Scientist: Which surface does this minibinder cover? The target is a bacterial response regulatory domain-containing protein.

Target sequence: MRRKKVLLVDDSHTVLMLHQMMMVERGYETLIARDGLEALARVEVEAPDLVVLDIHMPHLDGLQTCRALRERESTRHTPIILCSTRMEPASVQAGFDSGCTDYLTKPFAGSELAALLNRYLGSERGTRGD

Starting binder sequence: MRTYKELVLRMVRIQRKMYRELYTEEEFEEIARIIDKYEKIFSGKDDETELFAYILEFDADLDKAFEEIRRRRRERQ

This is the structural model for those sequences.
Amino acid sequence: MRRKKVLLVDDSHTVLMLHQMMMVERGYETLIARDGLEALARVEVEAPDLVVLDIHMPHLDGLQTCRALRERESTRHTPIILCSTRMEPASVQAGFDSGCTDYLTKPFAGSELAALLNRYLGSERGTRGD
Amino acid sequence: MRTYKELVLRMVRIQRKMYRELYTEEEFEEIARIIDKYEKIFSGKDDETELFAYILEFDADLDKAFEEIRRRRRERQ
């Protein structure tokens, strides 16, 4: 059973590295993108199993990126987790209106993201790191 | 599994090694000062929300240093 592949999208090198370390430690394969345009290009080539997508990015933000992903046949049903530092109901609702699968507030623990990954990807064999 | 703080400190060590390889010794001096500053801050904090706020500041300070390096490189052209 191959590892599930997660695309992490954020405009911060530092945040991407931290989140990547969290997911690799838990047995996921990770890919990164620094903005929405790069994310759109990556999904066509790499076919990730799930996308973790920051909302606040330059050029094409996370809401716009999420809508674009939903318009593509290849990613129409791919789980998308939107991330933000904001929990305001209007911000959360805008995320779901864009077509996201779920919403996560930064900062989050690796266990919180892993729980969402398990929920939407299922645990086939997973990592036996314990 | 590493705690959030342990991951942050490990991340900083990896970044230091990576940037040392990517920049000249002179350029790296400024980057190293920033890394030293934030490594001390991260070591003294345990709260994940506080750590994350400083991660964002760290990233912004690094971006400024990278922009200054790019500016100086253009002046040498």

Colleague: It covers a target helix bearing T14, M17, L18, M21, M22 and E25, along with S12 just before it and a loop around P107. The binder uses its first and third helices and its opening loop. Every structure and binding outcome here is computed, and nothing is measured.

Scientist: Each variant builds on the best design so far, the reference. What does M1L/T49W/D59L do to the starting binder?

Colleague: Predicted binding is greatly reduced, with no reliable placement on the target. In the reference, binder M1 rests against target E25 and R26, binder T49 grazes target P107, and binder D59 hydrogen-bonds to target S12 and T14. Leucine's side chain cannot make those bonds, which may matter, but no substitution is isolated.

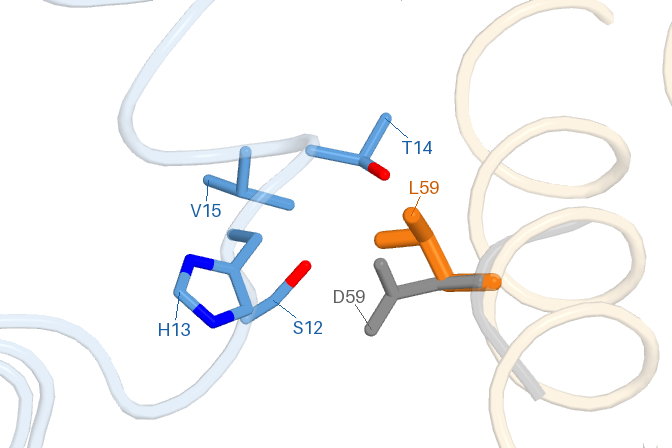
D59L overlaid on the reference pose near target S12 and T14, with the old side chain gray, the new orange and target residues blue. The close-ups each come from a single predicted structure, whose polar contacts are dashed; some don't hold up in repeat predictions, and the text doesn't count them.

Scientist: What about M1V/Y4N/E48L/F58G?

Colleague: It sharply reduces predicted binding, and the complex is uncertain. Binder Y4 normally lies against target L18, M22 and P107, and binder F58 against target T14. Losing those rings plausibly removes nonpolar cover, though the other substitutions may contribute.

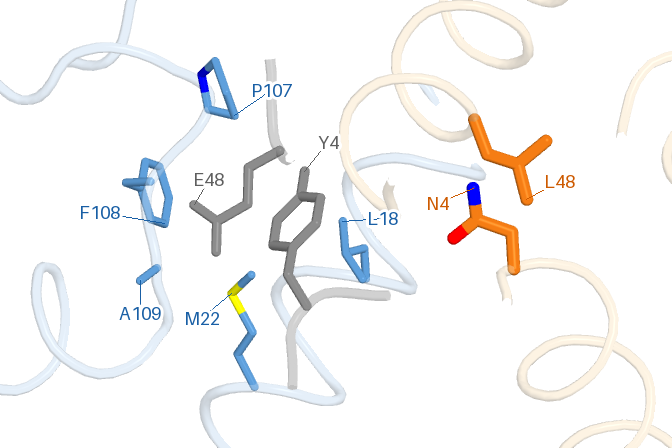
Y4N and E48L overlaid on the reference pose, with target L18, M22, P107 and A109.

Scientist: And M1R/L7F/I55K/F58L?

Colleague: Predicted binding is again greatly reduced, without a dependable pose. In the reference, binder L7 meets target M21 and M22, while binder I55 and F58 meet target T14. A partly buried lysine charge could be costly, but that is only an inference.

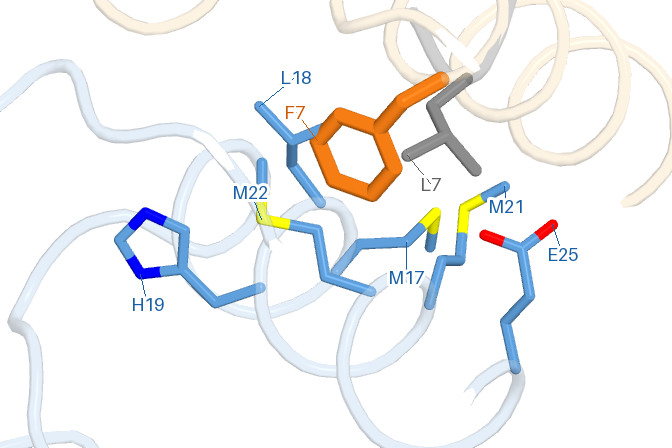
L7F superimposed on the reference pose beside target M21, M22 and E25.

Scientist: How does Q15E fare alone?

Colleague: Predicted binding is essentially unchanged, so Q15 stays. This first-helix glutamine hydrogen-bonds to target T14 and leans on target M17, whereas glutamate only brushes them. Binder L62 gains contact with target H13, so the bond may be either dispensable or compensated for.

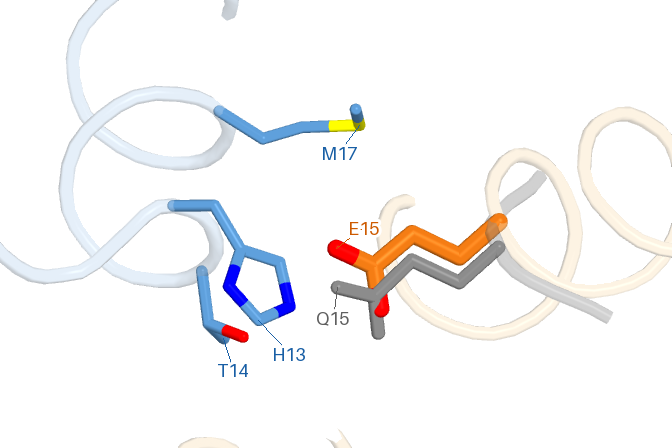
Q15E with target H13, T14 and M17.

Scientist: What happens with R10A?

Colleague: Predicted binding is improved, and R10A enters the reference. The arginine, on the first helix, lies against target M21, which alanine hardly reaches. That loss of contact does not explain the gain.

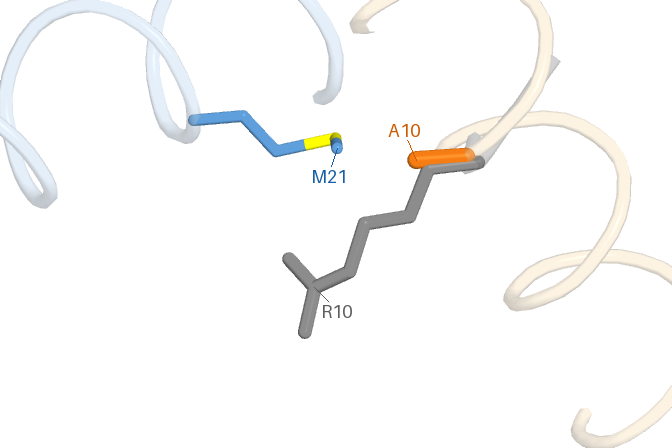
R10A beside target M21.

Scientist: What does Y4F/L7F/Y19R do?

Colleague: This variant reduces predicted binding. Binder F4 keeps the tyrosine's partners, F7 additionally reaches target E25, and R19 turns a faint contact with target H13 into a hydrogen bond. However, binder M11 comes away from target L18. Perhaps the bulkier residue at position 7 disturbs the first helix's fit, outweighing the additions.

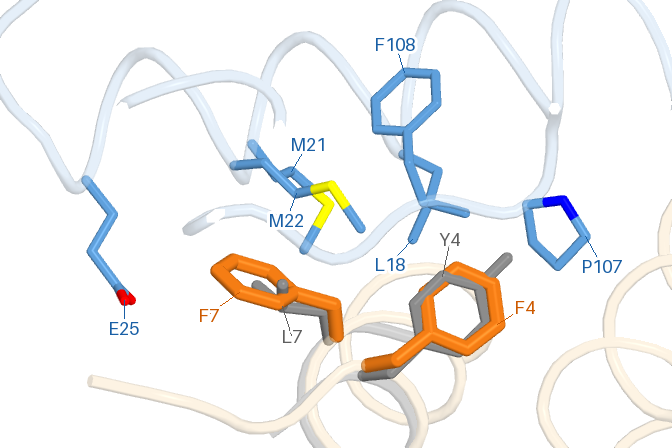
Y4F and L7F with target L18, M21, M22, E25 and P107.

Scientist: And Y4F/I55Y/D59S?

Colleague: Predicted binding is greatly reduced. Binder Y55 gains a hydrogen bond to the backbone of target T14 and reaches target L18. Binder S59 still bonds to target S12 but no longer to T14, and binder M11 and Q15 lose their packing and hydrogen bond there, respectively. The combination seems to unsettle the fit around that threonine.

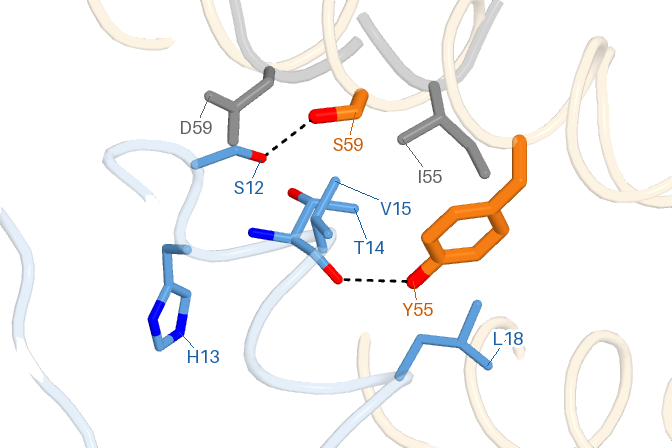
D59S and I55Y with target S12, T14 and L18.

Scientist: What comes of L7Y/F58L/D59L?

Colleague: A large reduction in predicted binding, with no trustworthy pose to inspect. Leucine again removes the polar group that binder D59 offers target S12 and T14, while tyrosine at binder position 7 might crowd target M21 and M22. Neither effect can be separated from F58L.

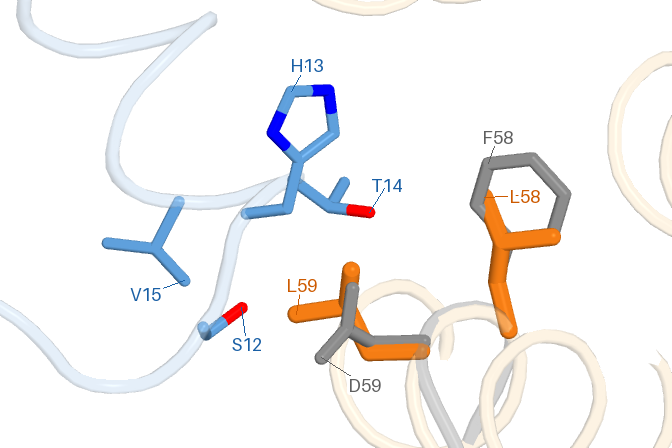
D59L and F58L overlaid on the reference pose near target S12 and T14.

Scientist: How about Y4W/Q15P/E48Q?

Colleague: Predicted binding is strongly reduced, and the binder's position is uncertain. Proline removes the side-chain bond to target T14 and, lacking a backbone NH, may distort the first helix. Tryptophan could also be too large for the tyrosine's place beside target L18 and M22.

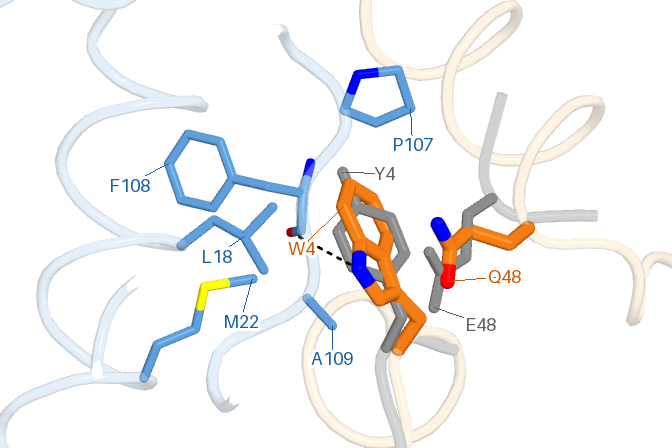
Y4W and E48Q with target L18, M22, P107 and A109.

Scientist: What is the result for M11W/M18L/D59E?

Colleague: It greatly reduces predicted binding and yields no convincing complex. In the reference, the flexible binder M11 fits among target T14, M17, L18 and M21, where a rigid indole may not. Glutamate retains the charge of binder D59, but its extra length could misplace the hydrogen bonds.

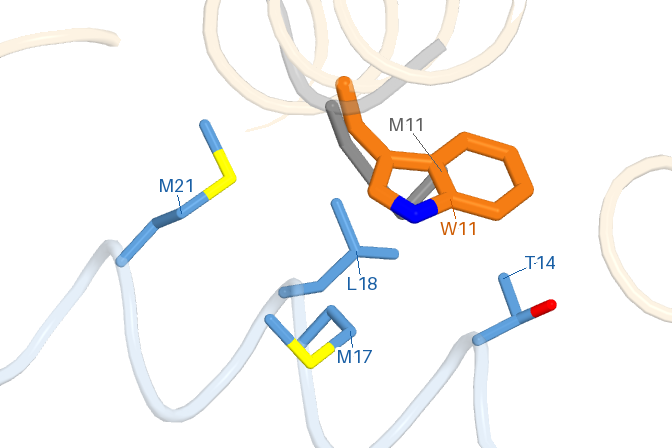
M11W among target T14, M17, L18 and M21.

Scientist: And for Y4V/Q15T/D59Q?

Colleague: Here too predicted binding is greatly reduced, and the pose is unresolved. Shorter side chains at binder positions 4 and 15 may fall short of target M22 and T14, respectively. Glutamine also removes the negative charge of binder D59, a charge that generally suits the exposed backbone NH groups at the start of a helix, where target T14 sits.

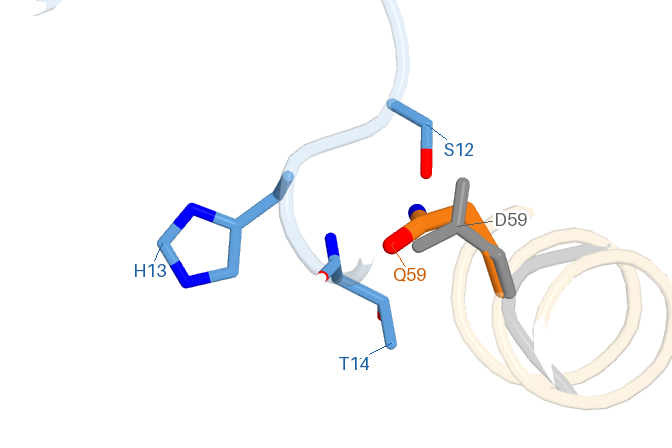
D59Q superimposed on the reference pose beside target S12, H13 and T14.

Scientist: What does F52Y/I55V/L56M do on the third helix?

Colleague: It improves predicted binding, and all three substitutions carry forward. Binder Y52 keeps target K106 and P107 while exchanging V15 for H19 and F108. Binder position 55 shifts from target T14 to L18, and M56 rests on target K106 and P107, where leucine only grazed target V15. Broader coverage of the loop may explain the gain, even as binder D59 loses its bond to the backbone of target T14.

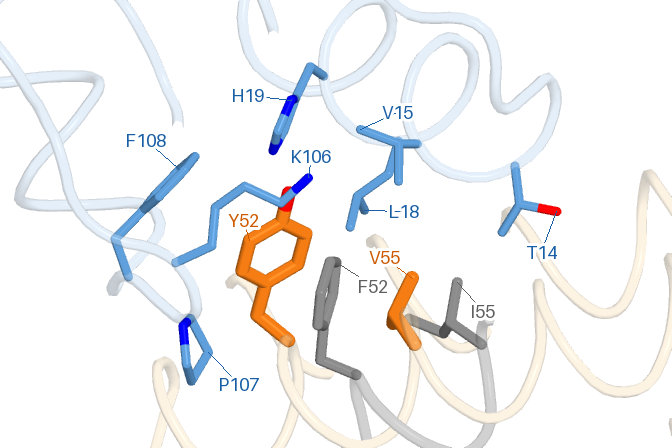
F52Y and I55V with target T14, L18, H19, K106, P107 and F108.

Scientist: What about V8I?

Colleague: Predicted binding is about unchanged, so the reference keeps valine. Either branched side chain reaches from the first helix to target L18. Binder T49 picks up target F108, without evident benefit.

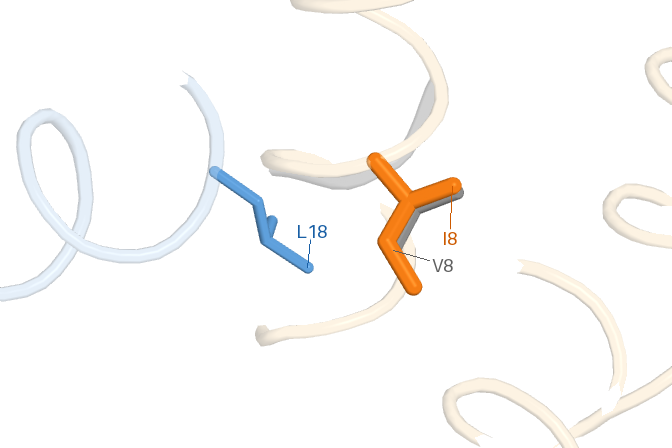
V8I beside target L18.

Scientist: And the combination Y4F/V8I/S43R/A60R?

Colleague: Predicted binding is improved, making this the reference. Binder F4 retains target L18, M22 and G110, I8 retains target L18, and neither arginine makes a lasting target contact. Binder Y52 gains a hydrogen bond to target H19 and contact with L18, while binder T49 reaches target F108. Meanwhile, binder E48 and D59 lose hydrogen bonds to target S111 and T14, respectively. The third helix may sit more snugly, but no single substitution can take the credit.

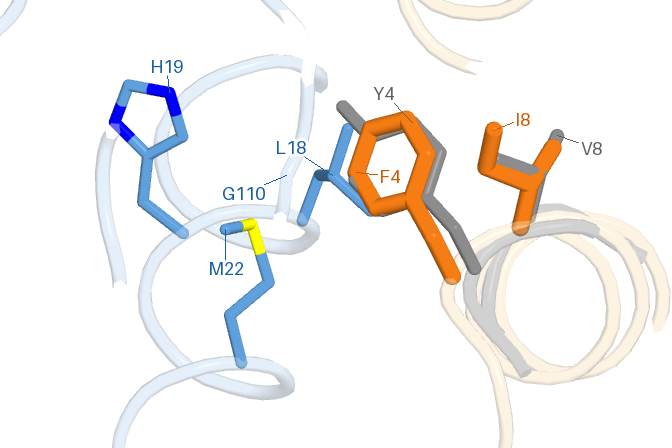
Y4F and V8I with target L18, H19, M22 and G110.

Scientist: How does L7A compare?

Colleague: Predicted binding is greatly reduced. Binder L7 spans target M21, M22 and E25, whereas alanine only skims target L18 and M21. Binder M11 also loses target M21. Since this substitution stands alone, it suggests that the leucine's nonpolar bulk is central to covering the methionine patch.

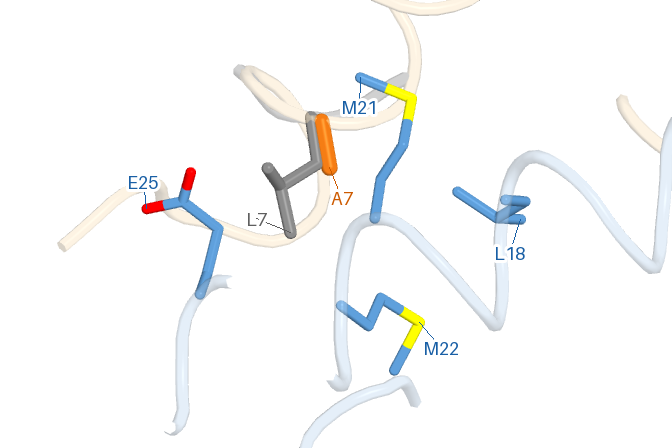
L7A with target L18, M21, M22 and E25.

Scientist: What about E75G?

Colleague: That leaves predicted binding effectively unchanged, and it is not kept. The position lies near the far end of the third helix, and neither residue consistently meets the target.

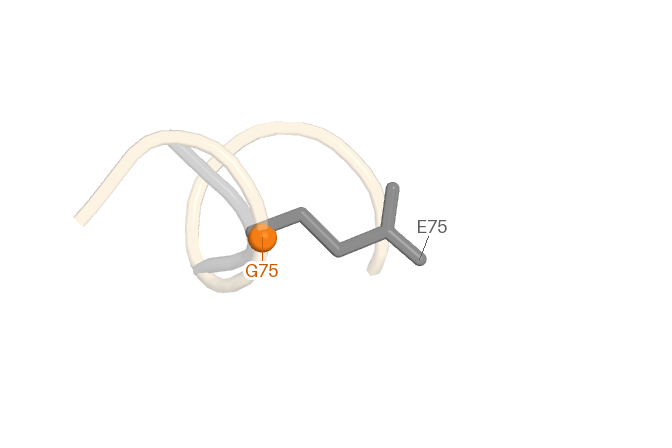
E75G, with no target residue close enough to draw.

Scientist: And R13E/I14S/M18Q/E75G?

Colleague: Predicted binding is roughly unchanged, so the reference stands. Binder S14 gives up most of isoleucine's contact with target M17, while binder Q18 hydrogen-bonds to target H13, where methionine only brushed target M17. These effects may cancel or may both be small. Binder positions 13 and 75 make no sustained contact.

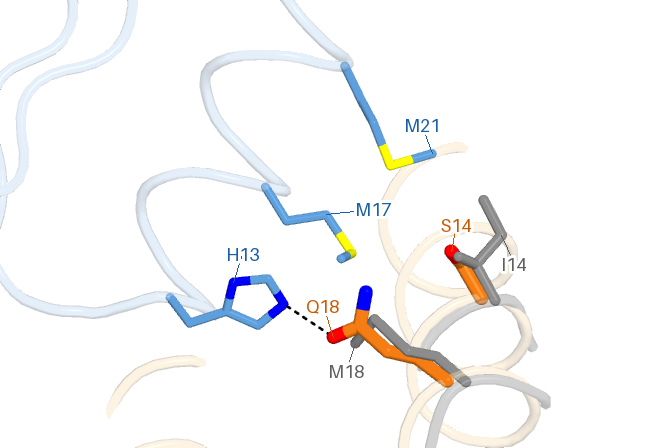
M18Q and I14S with target H13, M17 and M21.

Scientist: What happens with M1R/L7V/E48Q?

Colleague: Predicted binding is reduced. Binder R1 loses methionine's contact with target E25 and brings a positive charge near target R26. Binder V7 keeps target M21 but loses M22 and E25, and binder I8 leaves target L18. Binder Q48 preserves glutamate's bonds to the backbone of target G110 and S111, so repulsion and thinner packing are the likelier causes.

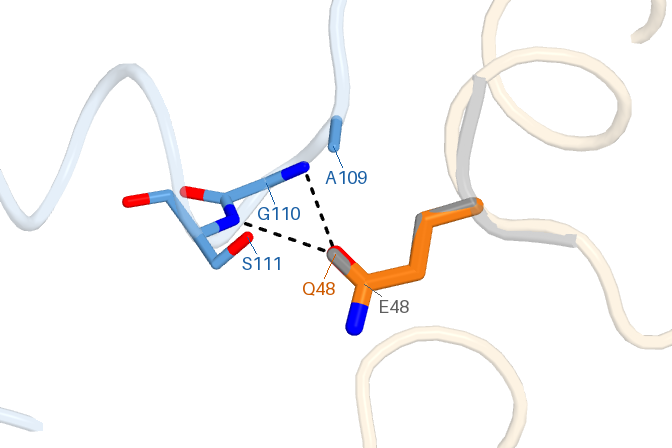
E48Q with target A109, G110 and S111.

Scientist: And A53V?

Colleague: This substitution reduces predicted binding. Both residues sit against target P107, but with valine, binder E48 loses its bond to the backbone of target S111, and binder T49 loses target F108. The added bulk probably nudges the third helix away from the loop.

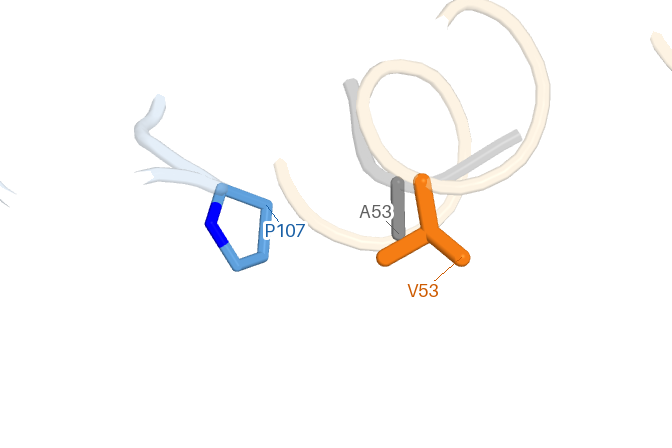
A53V beside target P107.

Scientist: Which design is best overall?

Colleague: The one carrying Y4F/V8I/R10A/S43R/F52Y/I55V/L56M/A60R. Its predicted binding is greatly improved over the start, and its interface is modelled with confidence.

Its sequence: MRTFKELILAMVRIQRKMYRELYTEEEFEEIARIIDKYEKIFRGKDDETELYAYVMEFDRDLDKAFEEIRRRRRERQ

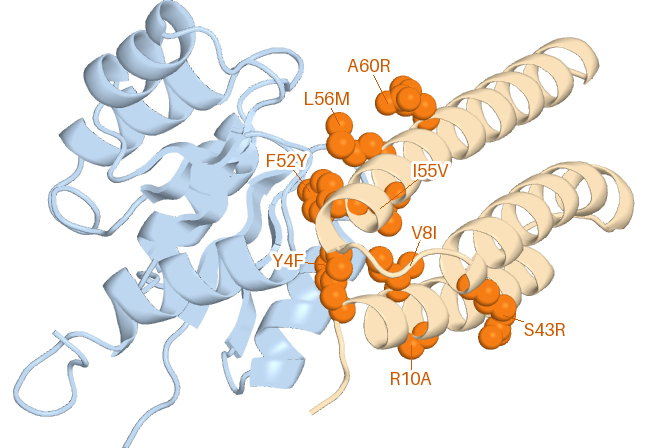
The whole final complex, with the target pale blue, the binder pale orange and side chains that differ from the start as orange spheres.

Scientist: So what does this target want from a binder?

Colleague: The predictions favor nonpolar cover over target M17, L18, M21 and M22, supplied by binder F4, L7, I8 and M11. Leucine at position 7 has the clearest support, while position 8 accepts valine or isoleucine. Nearby, position 10 does better with alanine than arginine.

Along the target's K106 to S111 stretch, they favor a close-lying third helix, with a hydrogen-bonding side chain at binder position 48 and a small alanine at 53. Binder Y52, V55 and M56 are supported as a group, with the tyrosine linking that loop to target H19 and the valine covering target L18. Aspartate is the safest choice at binder position 59, beside target S12 and T14, although every replacement comes with other substitutions.

They argue most directly against trimming binder L7 to alanine or enlarging A53 to valine. More tentatively, they disfavor large rings at binder positions 7 and 11, a positive charge beside target R26, and proline within the first helix.